Reading the interface of a minibinder and a Bacteroidota protein

The starting design is a 93-residue minibinder that lays its first strand alongside a strand of the target, a secretion system C-terminal sorting domain-containing protein from Bacteroidota. All structures and binding effects here are computed, and however plausible, they remain predictions.

Target sequence: MSASAMNVMSAKFRIFVLMKNSLNRFGALLGIVFCGVGSLLAQGFELENGKAEHTFYPNADMPVDCTIHFKNIKKSPIVFAYEKVIVDFPTVWDVSFCDNRNCFASFLDKDTMAKVAPNGEASLKITVFPNGKADTAVVKYALWDYDNPSDRDTITWNIYIRWGAETKTWITEAVQVYPNPVVDVLNVSDLGNAAFDVVDSKGAVVKNTAPIDGRMDVSELAAGLYFIRCQSVGKVQTISFVKK

Starting binder sequence: DMPKAFIEFDYNDNEEDLEEVLRAAVKVQDAIKGVVMMRIKLPDGTIIYIMIRQIGDKVRVEVWHEGEKYLDEIVPLEEAYNKLLNKVLEILS

Predicted structure:
């Protein structure tokens, strides 16, 4: 009920709501990256493949889970704790961040996890909603055994999203746009209420909308070459226009 | 920035629970006028992703499963529930 993040739990599902004021801490990143080699033996827990740094190559056209796993190798339970070190993450991407207990609609500063039994596994998961934007992110969290803080590592997500070269199909003849070049209002034939992206020459989505009465206001776009990308079942259609 | 919510749901073949969570997602979107993201885990271990994003007085509804986008439309909020439910049921069939 506050303006900050809160969890709403149901017996059947979990809802996590983040209000504006708890999102986006611009320019004031606290902290220095730990450049240490991690624990010599990582005695209480073991990172996936023994690696603190994990790299993900998701597709720009769809949401994706980027999960780092770790295992309790003690004979007693571990409560893991984590703390944000670096979040270098595009503001046009949407995100959820999950531990083994809760999910959040933003990167949480610090928390503890549900107890992990001996030989049990846990994870921290970033779900990226890239909104068609190719970009990169680096996210670092300190992870430690709450009761044994010297059992500590910094885990890293490197996330590299390329715009949909592997999934893109180009068809240019079904939809017509005019005038081309256009100043303020582009007429777009035959899309009905279908949503489409306007993509700039670098592949970035600059507008996500549908026509109103067959027209689209492009007055806010900078001069340049643009593409309308629309998708029907199994097929991407792309029509270019020049904004002047 | 728009207000955001995230809904996680494990579907276990109970359609009433699916209907309930989708109604909740639409109600949350109506309340926050922002972005509602969903992650629905299916019994086969695959994931349905949903996004509901406010666009003026309407919403953009998107559904993905297994690398394919099954829905991407801008509709009045009152149509969002049926669009989402029908598409999720189509994926499940």
């Amino acid at each position: 009920m506050s303006a900050s993040a809160m969890n709403v739990m149901s017996a059947k599902f979990r809802i996590f709501v983040l209000m504006k004021n708890s999102l986006n801490r611009f320019g004031a990143l606290l902290g220095i990256v730990f450049c240490g080699v991690g624990s010599l033996l990582a005695q209480g827990f073991e990172l996936e493949n023994g690696k603190a740094e994990h790299t993900f190559y998701p597709n720009a056209d769809m949401p994706v889970d980027c999960t780092i796993h770790f295992k309790n190798i003690k004979k007693s339970p571990i409560v893991f704790a984590y703390e944000k070190v670096i979040v270098d993450f595009p503001t046009v991407w949407d995100v959820s961040f999950c531990d083994n207990r809760n999910c959040f609609a933003s990167f949480l500063d610090k928390d503890t996890m549900a107890k992990v039994a001996p030989n049990g596994e846990a994870s921290l998961k970033i779900t990226v909603f890239p909104n068609g934007k190719a970009d990169t992110a680096v996210v670092k969290y300190a992870l430690w055994d709450y009761d044994n803080p010297s059992d500590r590592d910094t885990i890293t997500w490197n996330i590299y999203i390329r715009w949909g070269a592997e999934t893109k199909t180009w068809i240019t003849e079904a939809v017509q746009v005019y005038p081309n070049p256009v100043v303020d209002v582009l007429n777009v034939s035959d899309l009905g209420n279908a949503a489409f992206d306007v993509v700039d020459s670098k592949g970035a989505v600059v507008k996500n909308t549908a026509p109103i009465d067959g027209r689209m206001d492009v007055s806010e776009l900078a001069a340049g070459l643009y593409f309308i990308r629309c998708q029907s079942v199994g097929k991407v259609q792309t029509i270019s226009f020049v904004k002047k | 920035d728009m207000p955001k919510a995230f809904i996680e749901f494990d579907y276990n073949d109970n359609e009433e629970d699916l209907e309930e969570v989708l109604r909740a997602a639409v109600k949350v979107q109506d309340a926050i006028k922002g972005v509602v993201m969903m992650r629905i885990k299916l019994p086969d271990g695959t994931i349905i992703y949903i996004m509901i994003r406010q666009i003026g007085d309407k919403v953009r509804v998107e559904v993905w499963h297994e690398g394919e986008k099954y829905l991407d439309e801008i509709v009045p909020l009152e149509e969002a529930y049926n669009k989402l439910l029908n598409k999720v049921l189509e994926i499940l069939s």

Binder Lys4, Phe6 and Glu8 form backbone hydrogen bonds with target Leu18, Phe16 and Arg14. The binder's first helix rests against target Lys12, Phe13 and Ile15, while its sheet covers a surface that includes target Pro63, Asp65, Asp94 and Phe129.

Each design is compared with the reference, the best design so far, initially the starting one. Edited residues always belong to the binder, and the residues they touch belong to the target.

1. Tyr49, in the third strand, lies against Pro63, Asp65, Thr127 and Phe129 and hydrogen-bonds to Asp65, while Glu73 has no steady contact. What do Tyr49Lys and Glu73Ser do? They are expected to reduce affinity sharply, and no reliable pose emerges. Lysine probably cannot replace the ring's broad packing surface, though the two edits are not separated.

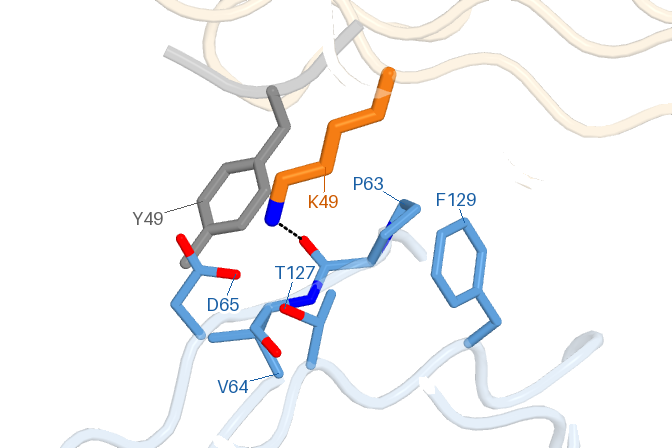
Tyr49Lys near target Pro63, Asp65, Thr127 and Phe129, with the old side chain gray, the new one orange and target residues blue. Only one of the repeated predictions is pictured each time, with dashes for its possible hydrogen bonds; only those that persist from model to model count as bonds in the text.

2. Asp17, in the first helix, forms a salt bridge with Lys12, and Ile74 has no lasting partner. How do Asp17Gln and Ile74Phe fare? Predicted affinity stays about the same. Neutral Gln17 only grazes Lys12 and Phe74 finds no partner, suggesting that this salt bridge is dispensable.

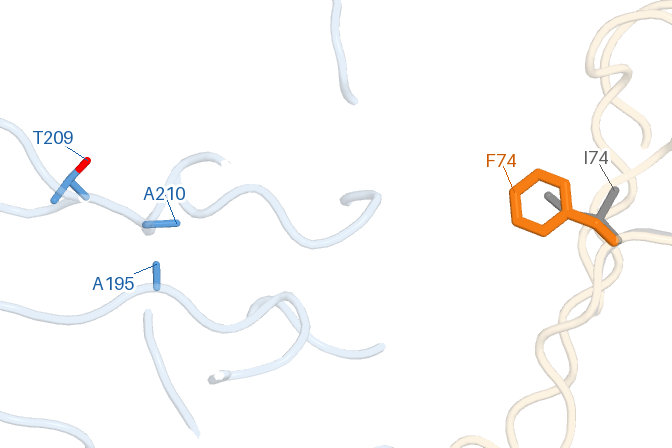
Ile74Phe, shown with target Ala195, Thr209 and Ala210.

3. Neither Arg60 in the fourth strand nor Glu73 in the fifth steadily touches the target. What follows from Arg60Met and Glu73Trp? Little change in affinity is expected. The pose shifts, with Met60 meeting Phe227 and Thr238, and binder Arg53 and Ile55 also reaching target Phe227; Trp73 stays free. These added contacts bring no evident benefit.

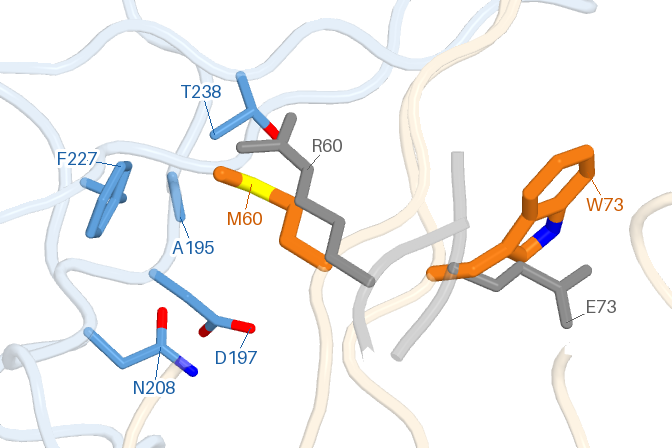
Arg60Met and Glu73Trp, shown with target Asp197, Asn208, Phe227 and Thr238.

4. Phe9, in the first strand, rests on Phe13, while Arg60 has no stable contact. What about Phe9Tyr with Arg60Gln? The pair is expected to leave affinity essentially unchanged. Tyr9 keeps Phe13 and adds Lys12, and Gln60 finds no partner. Retaining the aromatic ring probably preserves the packing.

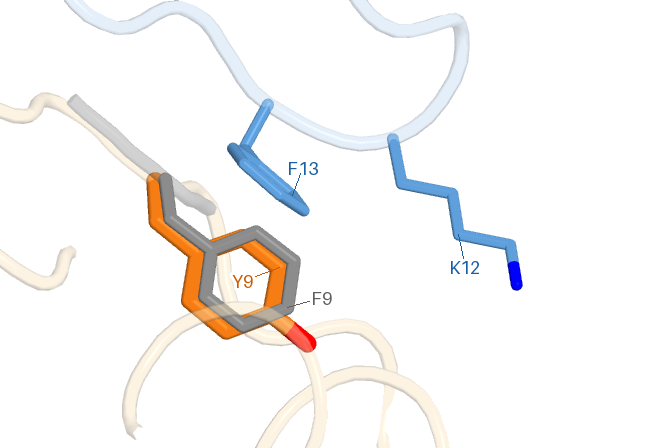
Phe9Tyr beside target Lys12 and Phe13.

5. Glu8 pairs its backbone with Arg14 and makes salt bridges to Arg14 and Lys125; Ile47, in the third strand, brushes Asp65. What do Glu8Asp and Ile47Pro do? They are expected to enhance affinity greatly, and this design becomes the reference. Asp8 keeps the backbone bond and packs against Cys103 but loses both salt bridges. Pro47 has no steady contact, and binder Arg39 gains a hydrogen bond to target Thr127. Proline might restrict the backbone helpfully, but the contacts do not explain so large a gain, and neither edit can claim it alone.

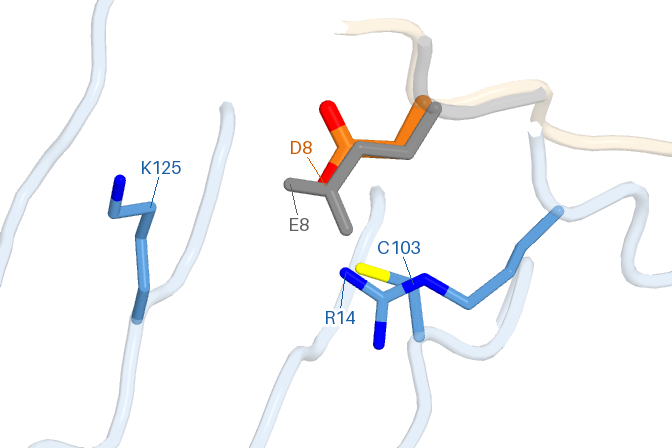
Glu8Asp among target Arg14, Cys103 and Lys125.

6. Tyr49 spans Pro63, Asp65, Thr127 and Phe129, and Trp64, in the fourth strand, covers Met62 and Pro63. How do Tyr49Leu and Trp64Leu fare? A large reduction in affinity is expected, with no dependable pose. Leucine is hydrophobic but lacks a flat ring or hydrogen-bonding group, so either edit may weaken this patch.

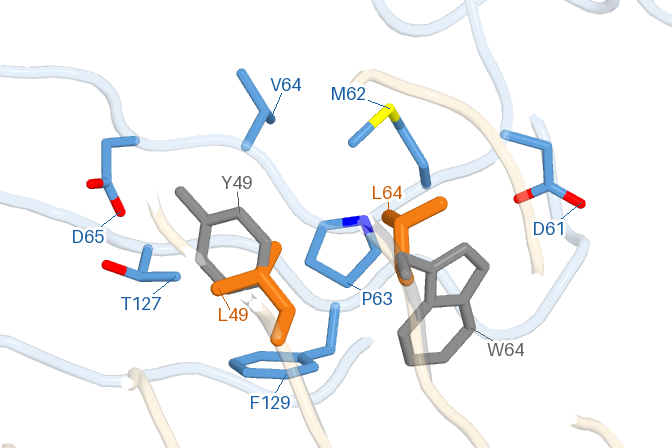
Tyr49Leu and Trp64Leu laid onto the earlier pose, near target Met62, Pro63, Asp65 and Phe129.

7. Phe6 bonds to the backbone of Phe16 and nestles among Ser96, Cys103, Ala105 and Phe129, while Tyr49 hydrogen-bonds to Asp65. What happens with Phe6Tyr and Tyr49Phe? Predicted affinity falls steeply, and the binder cannot be placed with confidence. A hydroxyl added at position 6 may crowd its site, and removing the one at 49 forfeits the bond to Asp65. Either could be responsible.

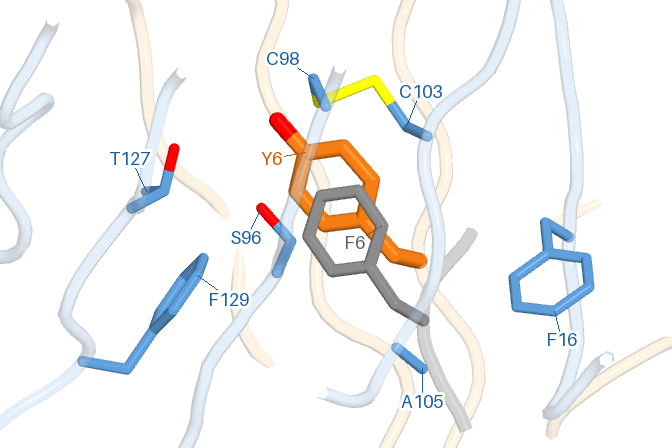
Phe6Tyr near target Phe16, Ser96, Cys103, Ala105 and Phe129.

8. Asp8 bonds to the backbone of Arg14 and touches Cys103, and Asp17 pairs with Lys12. What comes of lengthening both, through Asp8Glu and Asp17Glu? Affinity is expected to hold roughly steady. Glu8 keeps only Cys103, Glu17 loses Lys12, and binder Glu20 leaves target Phe13. Since restoring glutamate has no apparent cost, Pro47 may have mattered more in design 5, though the second edit clouds that inference.

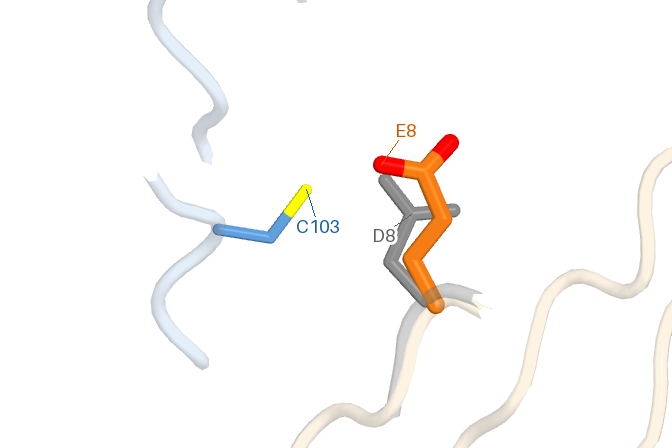
Asp8Glu beside target Cys103, with the old binder laid onto the new pose.

9. Phe6 sits among Ser96, Cys103, Ala105 and Phe129, and its neighbor Ile7 lies on Ile15. What do Phe6Val and Ile7Arg do? No appreciable change in affinity is predicted. The pose shifts: Val6 touches Ser96, Cys103, Phe104 and Ala105, and Arg7 meets Phe13. The first strand loses its backbone bonds to target Arg14, Phe16 and Leu18, while binder Asp8 gains a salt bridge to target Lys125. The new arrangement may compensate for the lost pairing.

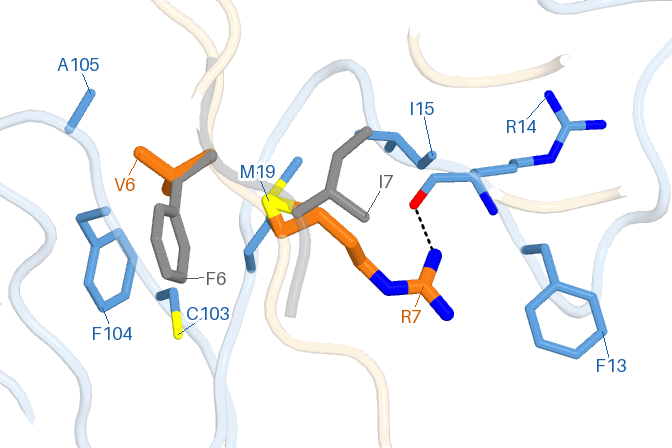
Phe6Val and Ile7Arg near target Phe13, Ile15, Cys103 and Phe104, with the old binder laid onto the new pose.

10. Val35, in the second strand, grazes Asp94, and Trp64 lies over Met62 and Pro63. How do Val35Ile and Trp64Phe fare? Together they are expected to enhance affinity, and both pass into the new reference. Ile35 still only grazes Asp94, Phe64 keeps both partners, and binder Tyr49 now also reaches target Met62. The smaller ring may let this patch close more snugly, although Ile35 could contribute too.

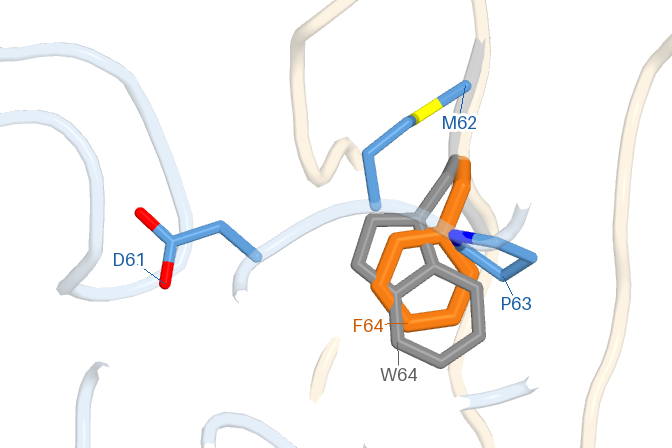
Trp64Phe beside target Asp61, Met62 and Pro63, with the old binder laid onto the new pose.

11. Ala24, in the first helix, touches Phe13, and Met51, in the third strand, contacts Asp94 and Phe129. What follows from Ala24Glu and Met51Gln? Expected affinity hardly moves. Glu24 still meets Phe13, while Gln51 keeps Phe129 and hydrogen-bonds to Asp94. Glutamine, similar in length to methionine, seems to suit this partly polar spot about as well.

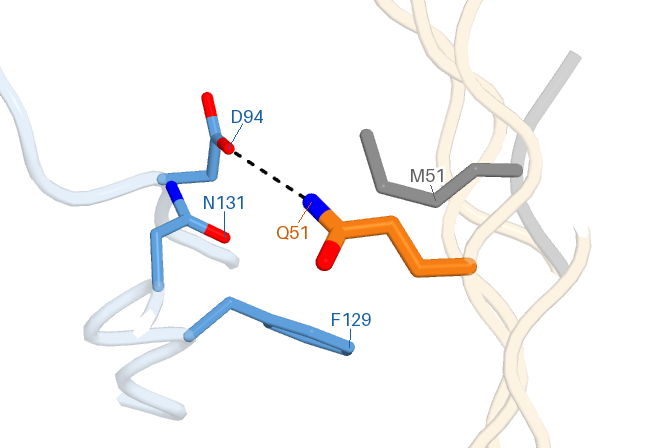
Met51Gln near target Asp94, Phe129 and Asn131.

12. Met51 lies against Asp94 and Phe129, while nearby Arg53 forms a salt bridge with Asp94 and a hydrogen bond with Asn131. What about Met51Gln with Arg53Lys? The predicted affinity matches the reference closely. Lys53 makes only glancing contact with both partners, and Gln51 again bonds to Asp94. That bond may offset the loss, or arginine's bonds may contribute little.

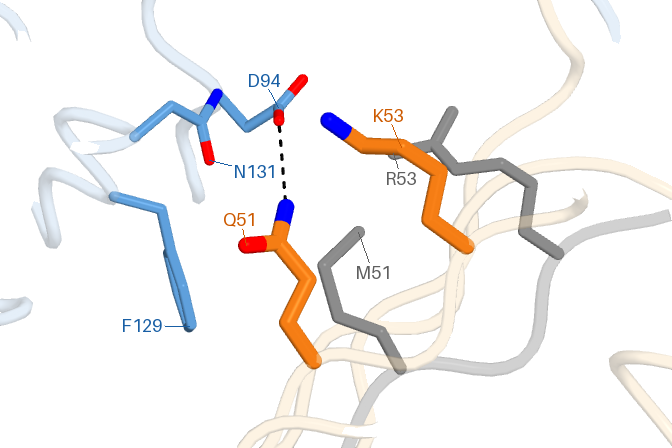
Met51Gln and Arg53Lys near target Asp94, Phe129 and Asn131.

13. Asp1, at the binder's tip, brushes Lys20, and Asp8 contacts Arg14 and Cys103. What do Asp1Glu and Asp8Phe do? This design is expected to reduce affinity. Glu1 has no steady partner, while Phe8 keeps the backbone bond and packs against Phe16, Ser96, Cys103 and Phe104. The pose shifts, and despite some new contacts, binder Phe6, Met37 and Arg39 lose their packing on target Cys103, Val95 and Asp65, respectively. The bulky ring probably displaces its neighbors, though it is not tested alone.

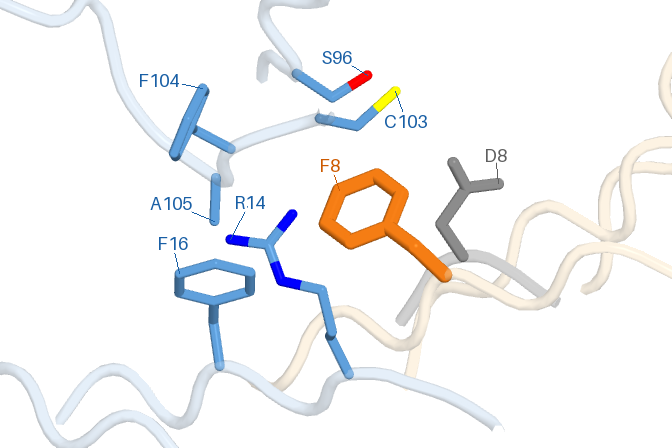
Asp8Phe among target Arg14, Phe16, Ser96, Cys103 and Phe104.

14. Arg23, in the first helix, has no steady contact, and Met51 touches Asp94 and Phe129. How do Arg23Lys and Met51Gln fare? Affinity is expected to remain much as it is. Lys23 stays free, and Gln51 repeats its bond to Asp94 and its packing on Phe129. The consistent result suggests that glutamine is an even trade here.

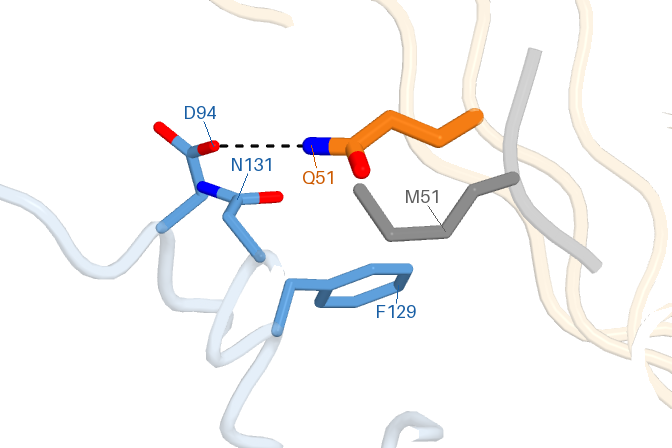
Met51Gln shown with target Asp94, Phe129 and Asn131.

15. Tyr49 contacts Met62, Pro63, Asp65, Thr127 and Phe129, while Ile50 skims Phe129. What happens with Tyr49Gln and Ile50Leu? The edits are expected to reduce affinity severely, leaving no trustworthy pose. Glutamine can donate a hydrogen bond but probably cannot fill the ring's space. Leu50 may also play a part.

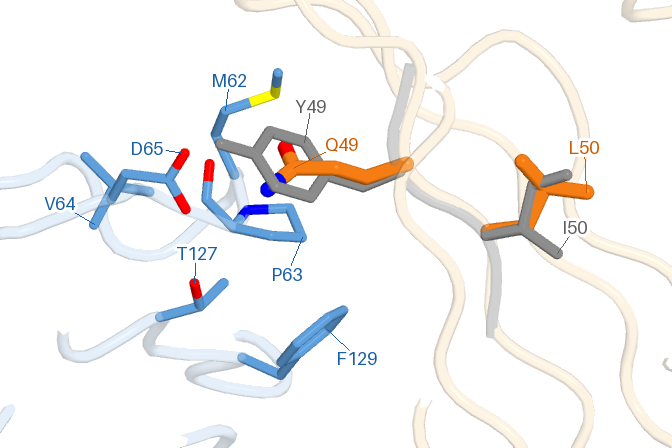
Tyr49Gln and Ile50Leu laid onto the earlier pose, near target Met62, Pro63, Asp65 and Phe129.

16. Tyr49 hydrogen-bonds to Asp65 amid its packing contacts, and Glu68, in the fifth strand, grazes Met62. What comes of Tyr49Lys with Glu68Val? Predicted affinity drops far below the reference. Lys49 forms a salt bridge with Asp65 and keeps Pro63 and Thr127, but loses Met62 and Phe129. Val68 only brushes Met62 and Lys168, and binder Arg39 stops packing on target Asp65. Charge pairing apparently cannot replace the ring.

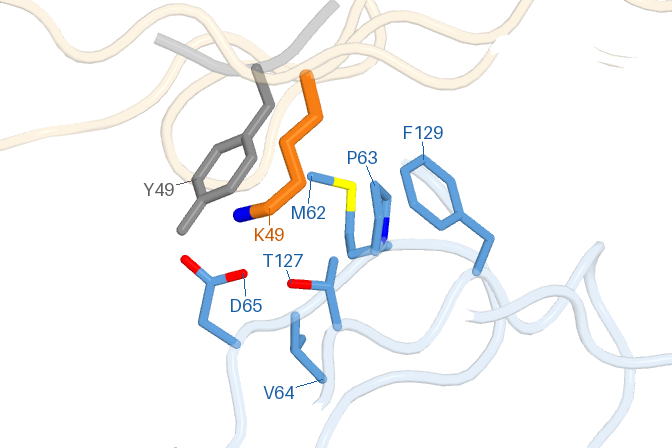
Tyr49Lys among target Met62, Pro63, Asp65, Thr127 and Phe129.

17. Phe6 packs among Ser96, Cys103, Ala105 and Phe129, and Arg53 bonds to Asp94 and Asn131. What do Phe6Ile and Arg53Tyr do? They are expected to reduce affinity greatly, and no convincing pose is found. Valine at 6 and lysine at 53 were each tolerated in other designs, so losing the original side chains is an incomplete explanation. Isoleucine may fit poorly, or tyrosine may be a bulky, uncharged mismatch for Asp94.

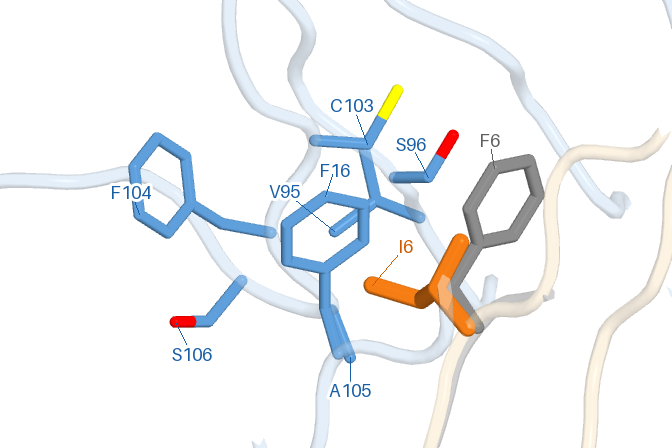
Phe6Ile laid onto the earlier pose, near target Phe16, Ser96, Cys103 and Ala105.

The best design overall is design 10, carrying Glu8Asp, Val35Ile, Ile47Pro and Trp64Phe. Its interface is modelled with confidence, and it is expected to enhance affinity greatly over the start.

Final binder sequence: DMPKAFIDFDYNDNEEDLEEVLRAAVKVQDAIKGIVMMRIKLPDGTPIYIMIRQIGDKVRVEVFHEGEKYLDEIVPLEEAYNKLLNKVLEILS

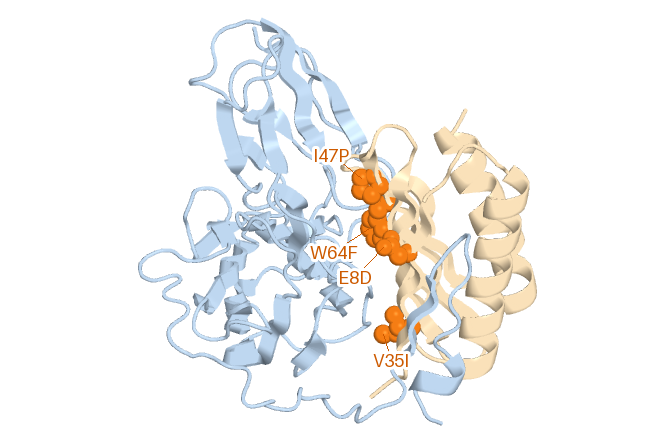
The final complex, with the target pale blue, the binder pale orange and side chains that differ from the start as orange spheres.

The predictions favor a binder that pairs its first strand with target Arg14, Phe16 and Leu18 and sets aromatic rings against the neighboring surface. The clearest preference is for tyrosine at binder position 49, with its ring against target Met62, Pro63, Thr127 and Phe129 and its hydroxyl bonded to Asp65. Every design replacing it fares far worse, although each carries a second edit. Binder Phe64 suits the adjoining patch, and Phe6 is the safest choice near target Cys103 and Phe129, with valine tolerated only in a shifted pose.

Elsewhere on the binder, the predictions favor an acidic residue at 8, methionine or glutamine at 51, and a positive charge at 53 near target Asp94. Pro47 and Ile35 are worth keeping, though their separate contributions are unknown, and position 17 needs no salt bridge. The designs to avoid on present evidence are those that replace Tyr49, put a bulky ring at 8, or combine Ile6 with Tyr53.